The target was a Pop8-like domain-containing protein from the fungus Gymnopilus, annotated as a subunit of ribonucleases P/MRP. Its site combined strand residues with neighbouring loops and a short, leucine-rich helical stretch near the C-terminus.

Target sequence: MTSESLSTNNHYLRFSIAPSTTSELSARKVISDALTESFGLTSASTNVDILWLSGDGSQCIVRCHKEDTAKLAGALASRTDSPRLTLQTESPFLPSLLSLGPSL

The binder was a 125-residue nanobody, starting from: QVQLVESGGGVVQPGRSLRLSCAASGSTSSILLMGWYRQAPGKQRELVASILSRDGETNYADSVKGRFTISRDNSKNTMYLQMNSLKPEDTAVYYCYAYVLPPGINNPGDIPVYWGQGTQVTVSS

This is the structural model for those sequences.
């Protein structure tokens, strides 16, 4: 097995969070609750990792399996409770979410 | 602050291999993502590969998948790019980069990026 199979199966999403939350655990619970509310999923059926939560708690970057991207985005978009996670960008290639673009 | 120093570039024949190294120093515990980009004369910059600090997950540009492997040795704060089956199209200056989480609790702006000085890779017969 190579690490390449893992990288080709993942997708990355950047969300804004309002109101801000600085707790990664709280942000993870919001995501889990949203998936359960929309699809009735158990915790074992969708793997979502928070890769970064901004210092002020207003943004995060998450990783999920490519096949779960629409479910995750849709579940969070349907949610009306606080905090609200609003999709800003998504990509199968993580550097695209980090405002990559070196000026030399 | 993070400083990056590349090494390992050179001139090789097509089909051969090179291994690039990028040594990181400074606030290395704050690095979110490291990787390589390359730029050939007269061409746009191309993101080549990245490796996530949190768990070592890798991503590759389509042009190098199956030929290049990125890895990291956390004990040495050094990232590597193993480049196999090199082609003339791989000729470029290779730069390592690191996205570093800013200190403090405010300003959700862009995550700052730091660059090395570059190392030349030339693949010619």
């Amino acid at each position: 097995m190579t690490s390449e199979s893992l990288s080709t199966n993942n997708h990355y999403l950047r969300f804004s969070i309002a109101p801000s939350t600085t707790s990664e655990l709280s942000a993870r619970k919001v995501i889990s609750d949203a998936l359960t509310e929309s699809f009735g999923l158990t915790s074992a059926s969708t793997n979502v990792d928070i890769l970064w939560l901004s210092g002020d708690g207003s943004q995060c970057i998450v990783r999920c399996h490519k096949e779960d991207t629409a479910k995750l985005a849709g579940a969070l978009a349907s949610r009306t409770d606080s905090p609200r996670l609003t999709l800003q960008t998504e990509s199968p290639f993580l550097p695209s979410l980090l405002s990559l673009g070196p000026s030399l | 602050q993070v400083q990056l120093v590349e090494s390992g570039g050179g001139v090789v024949q097509p089909g051969r291999s090179l291994r690039l190294s990028c040594a990181a120093s400074g606030s290395t515990s704050s690095i979110l993502l490291m990787g390589w980009y390359r730029q050939a004369p007269g061409k746009q910059r191309e993101l080549v590969a990245s490796i996530l600090s949190r768990d070592g997950e890798t991503n590759y540009a389509d042009s190098v998948k199956g030929r290049f492997t990125i890895s990291r040795d956390n004990s040495k704060n050094t990232m590597y790019l193993q480049m196999n089956s090199l082609k003339p199209e791989d000729t470029a200056v290779y730069y390592c980069y690191a996205y570093v989480l800013p200190p403090g609790i405010n300003n959700p702006g862009d995550i700052p990026v730091y660059w090395g000085q570059g190392t030349q890779v030339t693949v010619s017969s």

Numbering runs sequentially along each chain rather than by an antibody scheme, and every mutation is in the binder. However plausible they look, the structures and binding effects below were all computed, not measured.

## Variant 1: positions 30 and 99

In p.Ser30Arg/p.Tyr99Phe, the original CDR1 serine had no steady contact, while the CDR3 tyrosine lay against target Leu98 and Leu100 and hydrogen-bonded to the latter's backbone. The variant was predicted to be on par with the starting design, which remained the working design.

Arg30 found no partner either. Phe99 lost the hydrogen bond but packed along target Leu98, Ser99 and Leu100, and binder Gly109 gained a backbone bond to target Arg14. The hydroxyl seemed dispensable here.

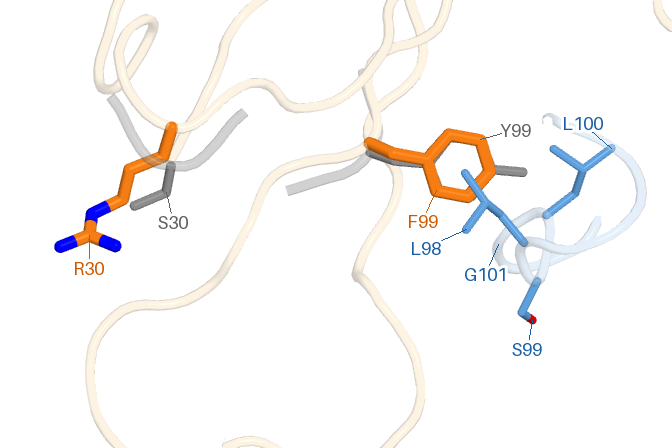
Close-up of p.Ser30Arg/p.Tyr99Phe with target Leu98 to Gly101, showing old side chains in gray, new ones in orange and target residues in blue. The close-ups each come from a single predicted structure, whose polar contacts are dashed; the discussion ignores those that don't recur across predictions.

## Variant 2: position 111

The p.Ile111Phe mutation replaced a CDR3 isoleucine resting on target Trp52. Edited this way, the nanobody was expected to bind about as strongly, so the working design stood. Phe111 rested on the same tryptophan, suggesting that either hydrophobic side chain could cover it.

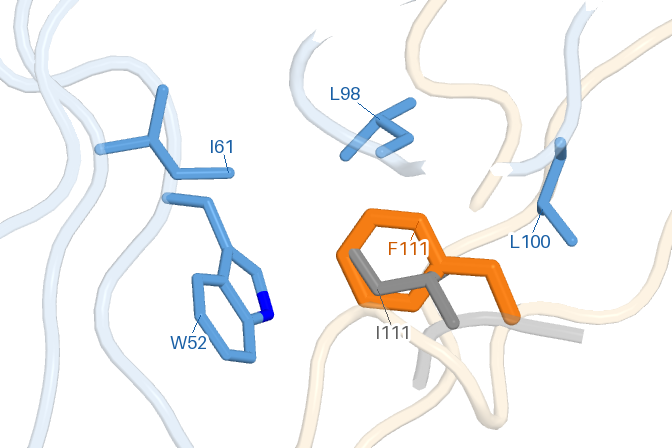
p.Ile111Phe with target Trp52, Ile61, Leu98 and Leu100.

## Variant 3: position 105

Ile105 in CDR3 only grazed target Gly55 and Asp56. Swapping in p.Ile105Pro left predicted binding about the same, and it was not kept. The proline grazed the same residues, although the pose shifted and binder Gly109 bonded through its backbone to target Arg14. There was apparently little side-chain contact to lose.

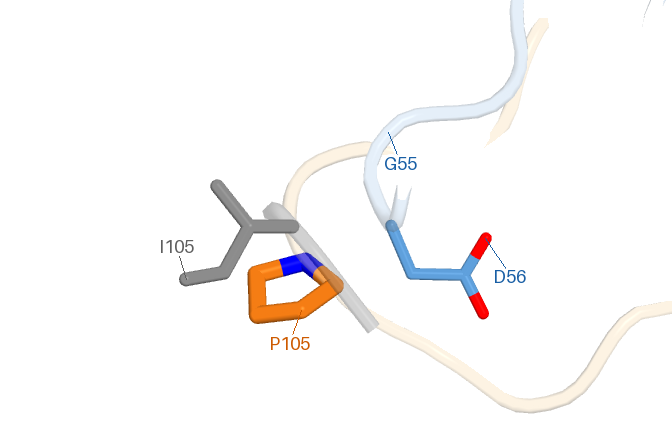
p.Ile105Pro with target Gly55 and Asp56.

## Variant 4: positions 57 and 107

Before p.Glu57Gln/p.Asn107Ala, Glu57 in CDR2 hydrogen-bonded to target Asn10 and Tyr12 and formed a salt bridge with Arg63. Asn107 in CDR3 just brushed target Asp56. The pair gave a likely poorer binder in the prediction and was dropped.

No reliable pose emerged. Glutamine keeps glutamate's shape without its charge, making the salt bridge a natural suspect, though the alanine could have contributed.

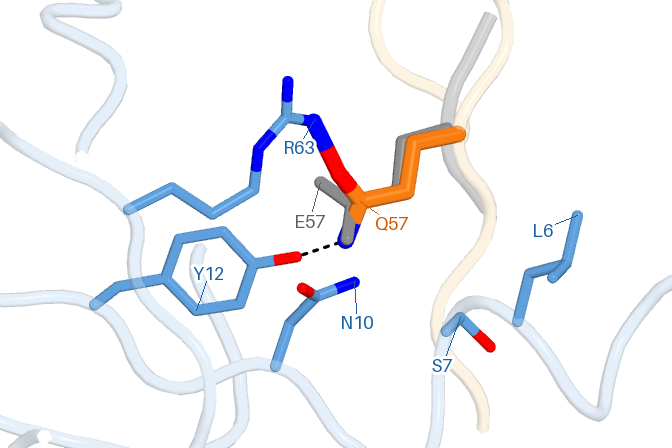
p.Glu57Gln with target Asn10, Tyr12 and Arg63.

## Variant 5: positions 99 and 105

The p.Tyr99Leu/p.Ile105Arg variant removed the ring lying on target Leu98 and Leu100, along with the isoleucine near target Gly55 and Asp56. It was predicted to bind less strongly and was discarded. Its placement was too uncertain to read contacts from, so either the lost aromatic surface or the long, charged arginine might have been responsible.

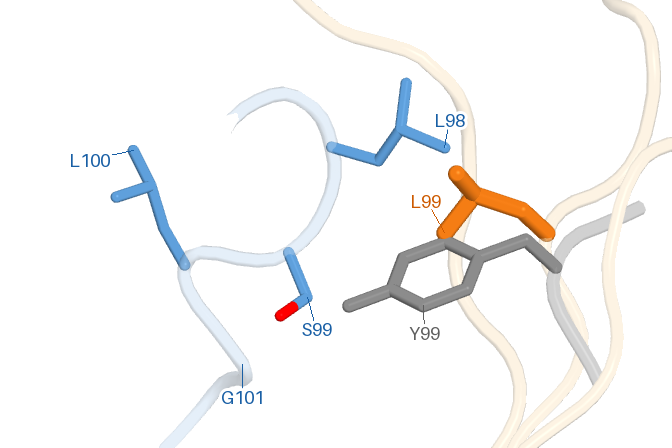
p.Tyr99Leu with target Leu98 to Gly101.

## Variant 6: positions 33 and 57

With p.Leu33Met/p.Glu57Tyr, the residues replaced were a CDR1 leucine against target Pro95 and Leu98 and the glutamate bonded to target Asn10, Tyr12 and Arg63. The nanobody ended up a weaker predicted binder, and neither mutation was retained.

Again the model could not place it with confidence. A bulky, neutral tyrosine cannot form the salt bridge, which fitted variant 4, but the methionine's effect was not separated out.

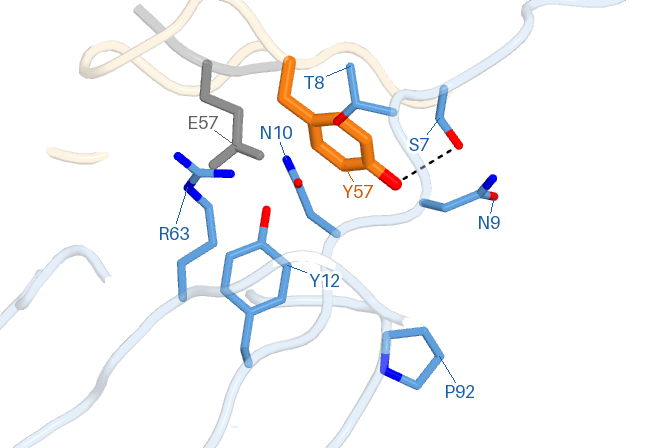
p.Glu57Tyr with target Asn10, Tyr12, Arg63 and Pro92.

## Variant 7: positions 57 and 101

The p.Glu57Asp/p.Leu101Phe pair changed that same glutamate and a CDR3 leucine sitting on target Trp52. This was likely a better binder by prediction, and it became the working design.

Asp57 kept the salt bridge and both hydrogen bonds, and added one to target Thr8. Phe101 covered target Leu98 as well as Trp52. Elsewhere, binder Tyr97 met target Pro95, binder Arg54 was no longer close to the like-charged target Arg28, and binder Tyr99 lost its bond to target Leu100. The shorter acid plausibly fitted this polar cluster well, but neither mutation could be credited alone.

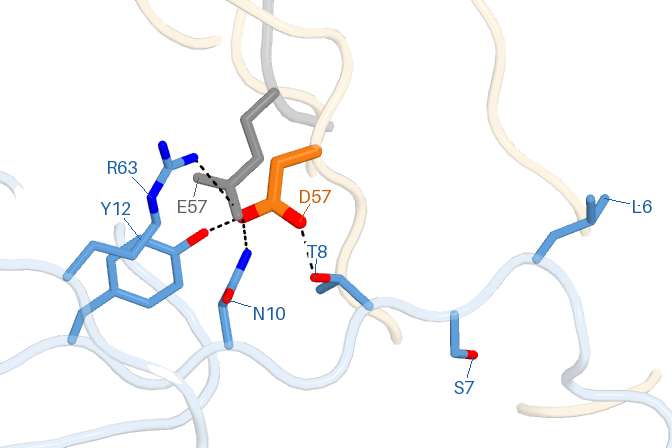
p.Glu57Asp with target Thr8, Asn10, Tyr12 and Arg63.

## Variant 8: positions 57 and 104

Next came p.Asp57Asn/p.Gly104Ala. The aspartate bonded to target Thr8, Asn10, Tyr12 and Arg63, while the CDR3 glycine lightly touched target Gly55. So edited, the nanobody was expected to bind far less strongly, and the working design was unchanged.

There was no dependable pose. Every neutral replacement at binder position 57 had now accompanied a predicted loss, pointing to a need for negative charge. Each had a companion mutation, however, and here alanine may have restricted a backbone that relied on glycine's flexibility.

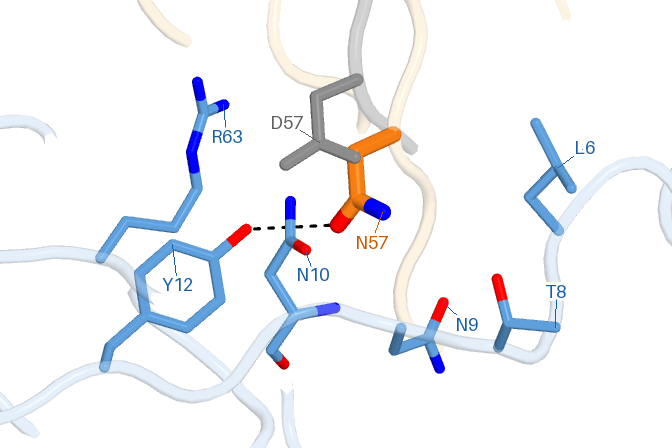
p.Asp57Asn with target Thr8, Asn10, Tyr12 and Arg63.

## Variant 9: position 105

In the working design, Ile105 made a backbone-to-backbone hydrogen bond with target Gly55. Swapping in p.Ile105Leu alone produced a far weaker predicted binder, which was set aside.

It could not be docked convincingly, and the contacts do not explain why. Leucine can make the same backbone bond, and proline had been tolerated here, albeit in the starting design.

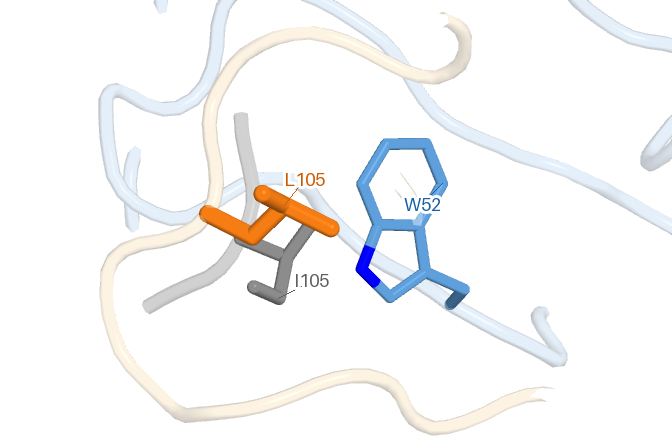
p.Ile105Leu with target Trp52.

## Variant 10: positions 99 and 108

The p.Tyr99Phe/p.Pro108Ala variant altered the tyrosine on target Leu98 and a CDR3 proline nestled against target Arg14, Trp52 and Gln59. It was predicted to be a much poorer binder and was not adopted.

No trustworthy pose was found. Since Phe99 had been tolerated in variant 1, suspicion fell on losing the proline, whose ring both supplies packing surface and stiffens the loop. The background differed, so this remained an inference.

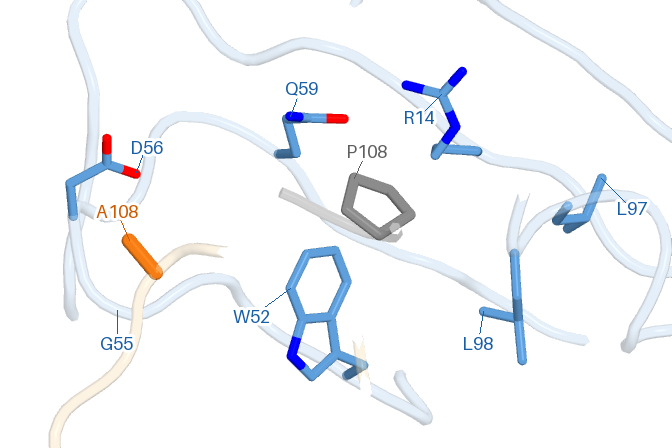
p.Pro108Ala, laid onto the earlier design's pose, with target Arg14, Trp52 and Gln59.

## Variant 11: position 50

The p.Ser50Gln mutation lengthened a small CDR2 residue that touched target Pro95. With it, the nanobody was predicted to bind more strongly, and Gln50 joined the working design.

The glutamine hydrogen-bonded to target Tyr12 and the backbone of target Leu94, and lay against target Phe93. Binder Asn59 gave up its own bond to that tyrosine. The gain belonged to this one mutation, probably because the longer amide could link the target's strand to its helical stretch.

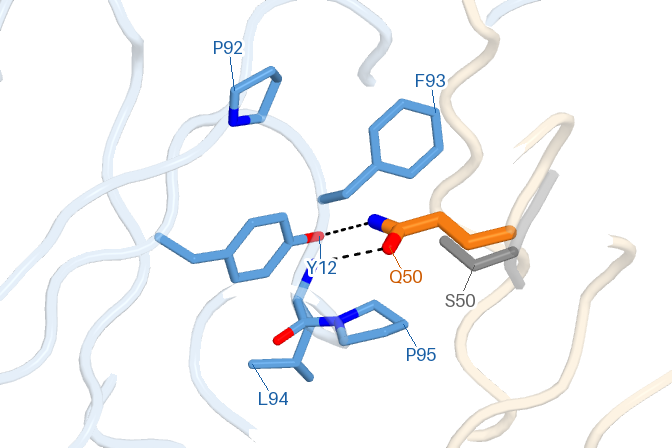
p.Ser50Gln with target Tyr12, Phe93, Leu94 and Pro95.

## Variant 12: positions 32 and 101

In p.Leu32Phe/p.Phe101Leu, a CDR1 leucine with no steady contact was enlarged, and the phenylalanine on target Trp52 and Leu98 reverted to leucine. The result was a stronger predicted binder, and both mutations were carried forward.

Phe32 only skimmed target Leu98, and Leu101 kept just Trp52. The clearer gains lay elsewhere: binder Leu52 packed against target Leu51 and Leu94, and framework Arg45 bonded to the backbone of target Leu100. Moving the bulk between loops may have let the nanobody seat more closely.

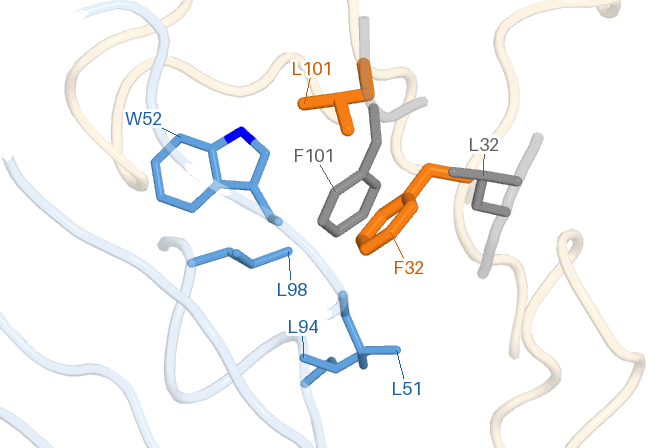
p.Leu32Phe/p.Phe101Leu with target Leu51, Trp52, Leu94 and Leu98.

## Variant 13: positions 99 and 111

Before p.Tyr99Leu/p.Ile111Val, the tyrosine covered target Pro95 and Leu98 and hydrogen-bonded to Ser99, while the isoleucine sat on target Trp52. The pair was likely a poorer binder in the model and was rejected.

Leu99 kept the packing but not the hydrogen bond, and Val111 touched target Leu98 instead of Trp52. Binder Leu33 also left target Pro95, and binder Arg45 lost its bond, despite some new contacts elsewhere. Two smaller side chains probably filled this hydrophobic surface less well.

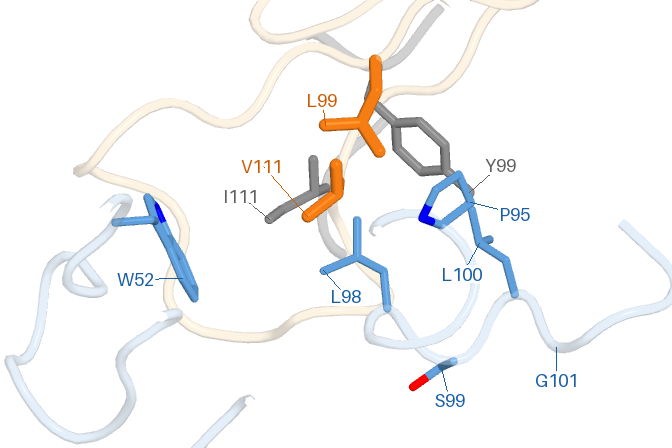
p.Tyr99Leu/p.Ile111Val with target Trp52, Pro95, Leu98 and Ser99.

## Variant 14: positions 32 and 101

The p.Phe32Leu/p.Leu101Glu variant replaced the ring skimming target Leu98 and the leucine on target Trp52. It was expected to bind less strongly, so the working design stayed.

Both new residues touched target Trp52, but the pose moved, costing binder Gln50 its bond to target Tyr12 and binder Arg45 its bond to target Leu100. A carboxylate is costly to bury against tryptophan, although undoing Phe32 may also have mattered.

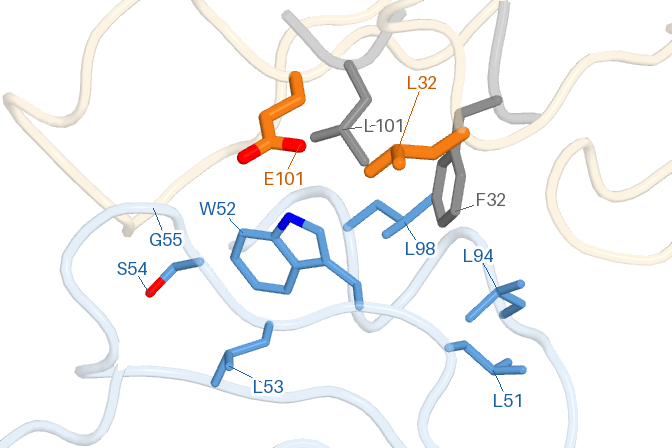
p.Phe32Leu/p.Leu101Glu with target Leu51, Trp52 and Leu98.

## Variant 15: positions 33 and 97

Leu33 lay against target Leu94 and Pro95, and Tyr97, at the base of CDR3, shared that proline. Swapping in p.Leu33Asp/p.Tyr97Ser gave a far weaker predicted binder, which was abandoned. The model settled on no clear pose. Together, an acid and a small polar residue presumably stripped the hydrophobic cover from the target's helical stretch.

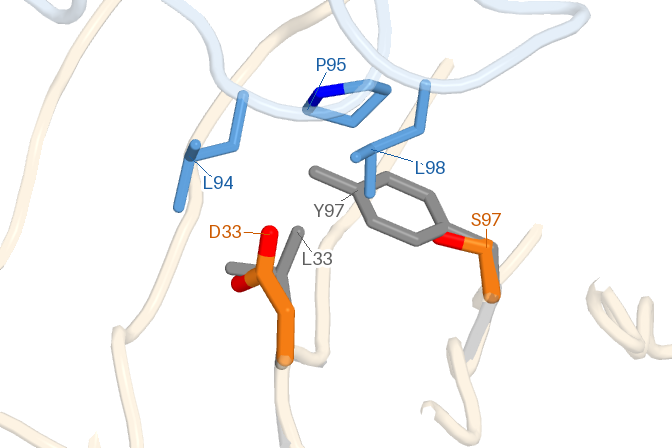
p.Leu33Asp/p.Tyr97Ser, laid onto the earlier design's pose, with target Leu94, Pro95 and Leu98.

## Variant 16: positions 50 and 55

The p.Gln50Leu/p.Asp55Ile pair replaced two CDR2 residues: the glutamine bonded to target Tyr12 and Leu94, and an aspartate salt-bridged to target Arg63. It was predicted to be a much poorer binder and was not kept.

Leu50 packed against target Phe93 and Pro95, and Ile55 against target Leu51 and Arg63. The pose shifted, pulling binder Leu33 off target Leu94 and Pro95. Extra hydrophobic contact apparently could not replace the lost hydrogen bonds and salt bridge.

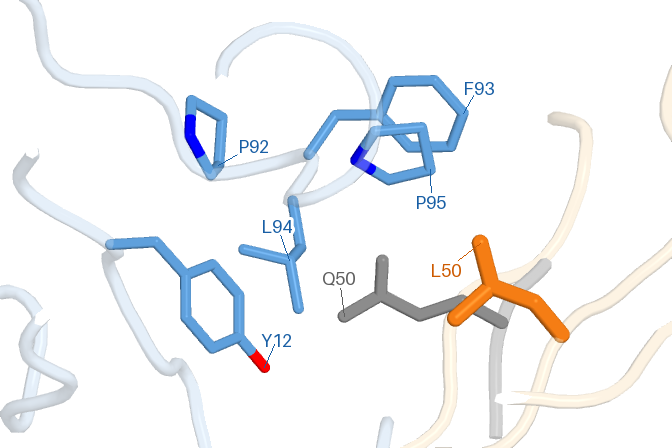
p.Gln50Leu with target Tyr12, Phe93, Leu94 and Pro95.

## What this target wants

The best design overall was variant 12, carrying p.Leu32Phe/p.Ser50Gln/p.Glu57Asp relative to the start. It was predicted to bind far better than the starting nanobody, with moderate confidence in the modelled interface.

Final sequence: QVQLVESGGGVVQPGRSLRLSCAASGSTSSIFLMGWYRQAPGKQRELVAQILSRDGDTNYADSVKGRFTISRDNSKNTMYLQMNSLKPEDTAVYYCYAYVLPPGINNPGDIPVYWGQGTQVTVSS

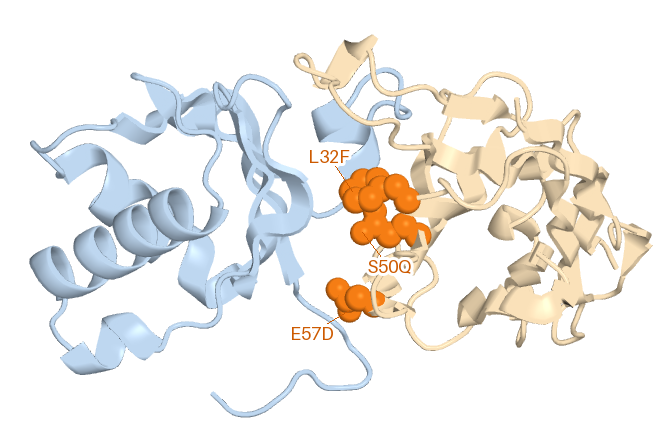
The whole final complex, with the target pale blue, the binder pale orange and side chains that differ from the start as orange spheres.

The predictions favored a polar CDR2. Binder position 57 suited an acid facing target Asn10, Tyr12 and Arg63, with Asp55 also pairing with that arginine. Glutamine at binder position 50, reaching target Tyr12 and the Leu94 backbone, was the only gain isolated to one mutation.

Around this, they favored hydrophobic cover: binder Leu33, Leu47, Leu52, Tyr97 and an aromatic residue at 99 over target Phe93 to Leu98, and binder Leu101, Pro108 and isoleucine or phenylalanine at 111 around target Trp52. Phe32 accompanied a gain despite little direct contact.

The changes to avoid, mostly judged from paired mutations, were neutralizing the CDR2 acids, putting charge on the hydrophobic patches and shrinking the residues that covered them. The predictions also favored leaving binder residues 104 to 108 alone, since even isoleucine to leucine there brought a large computed loss.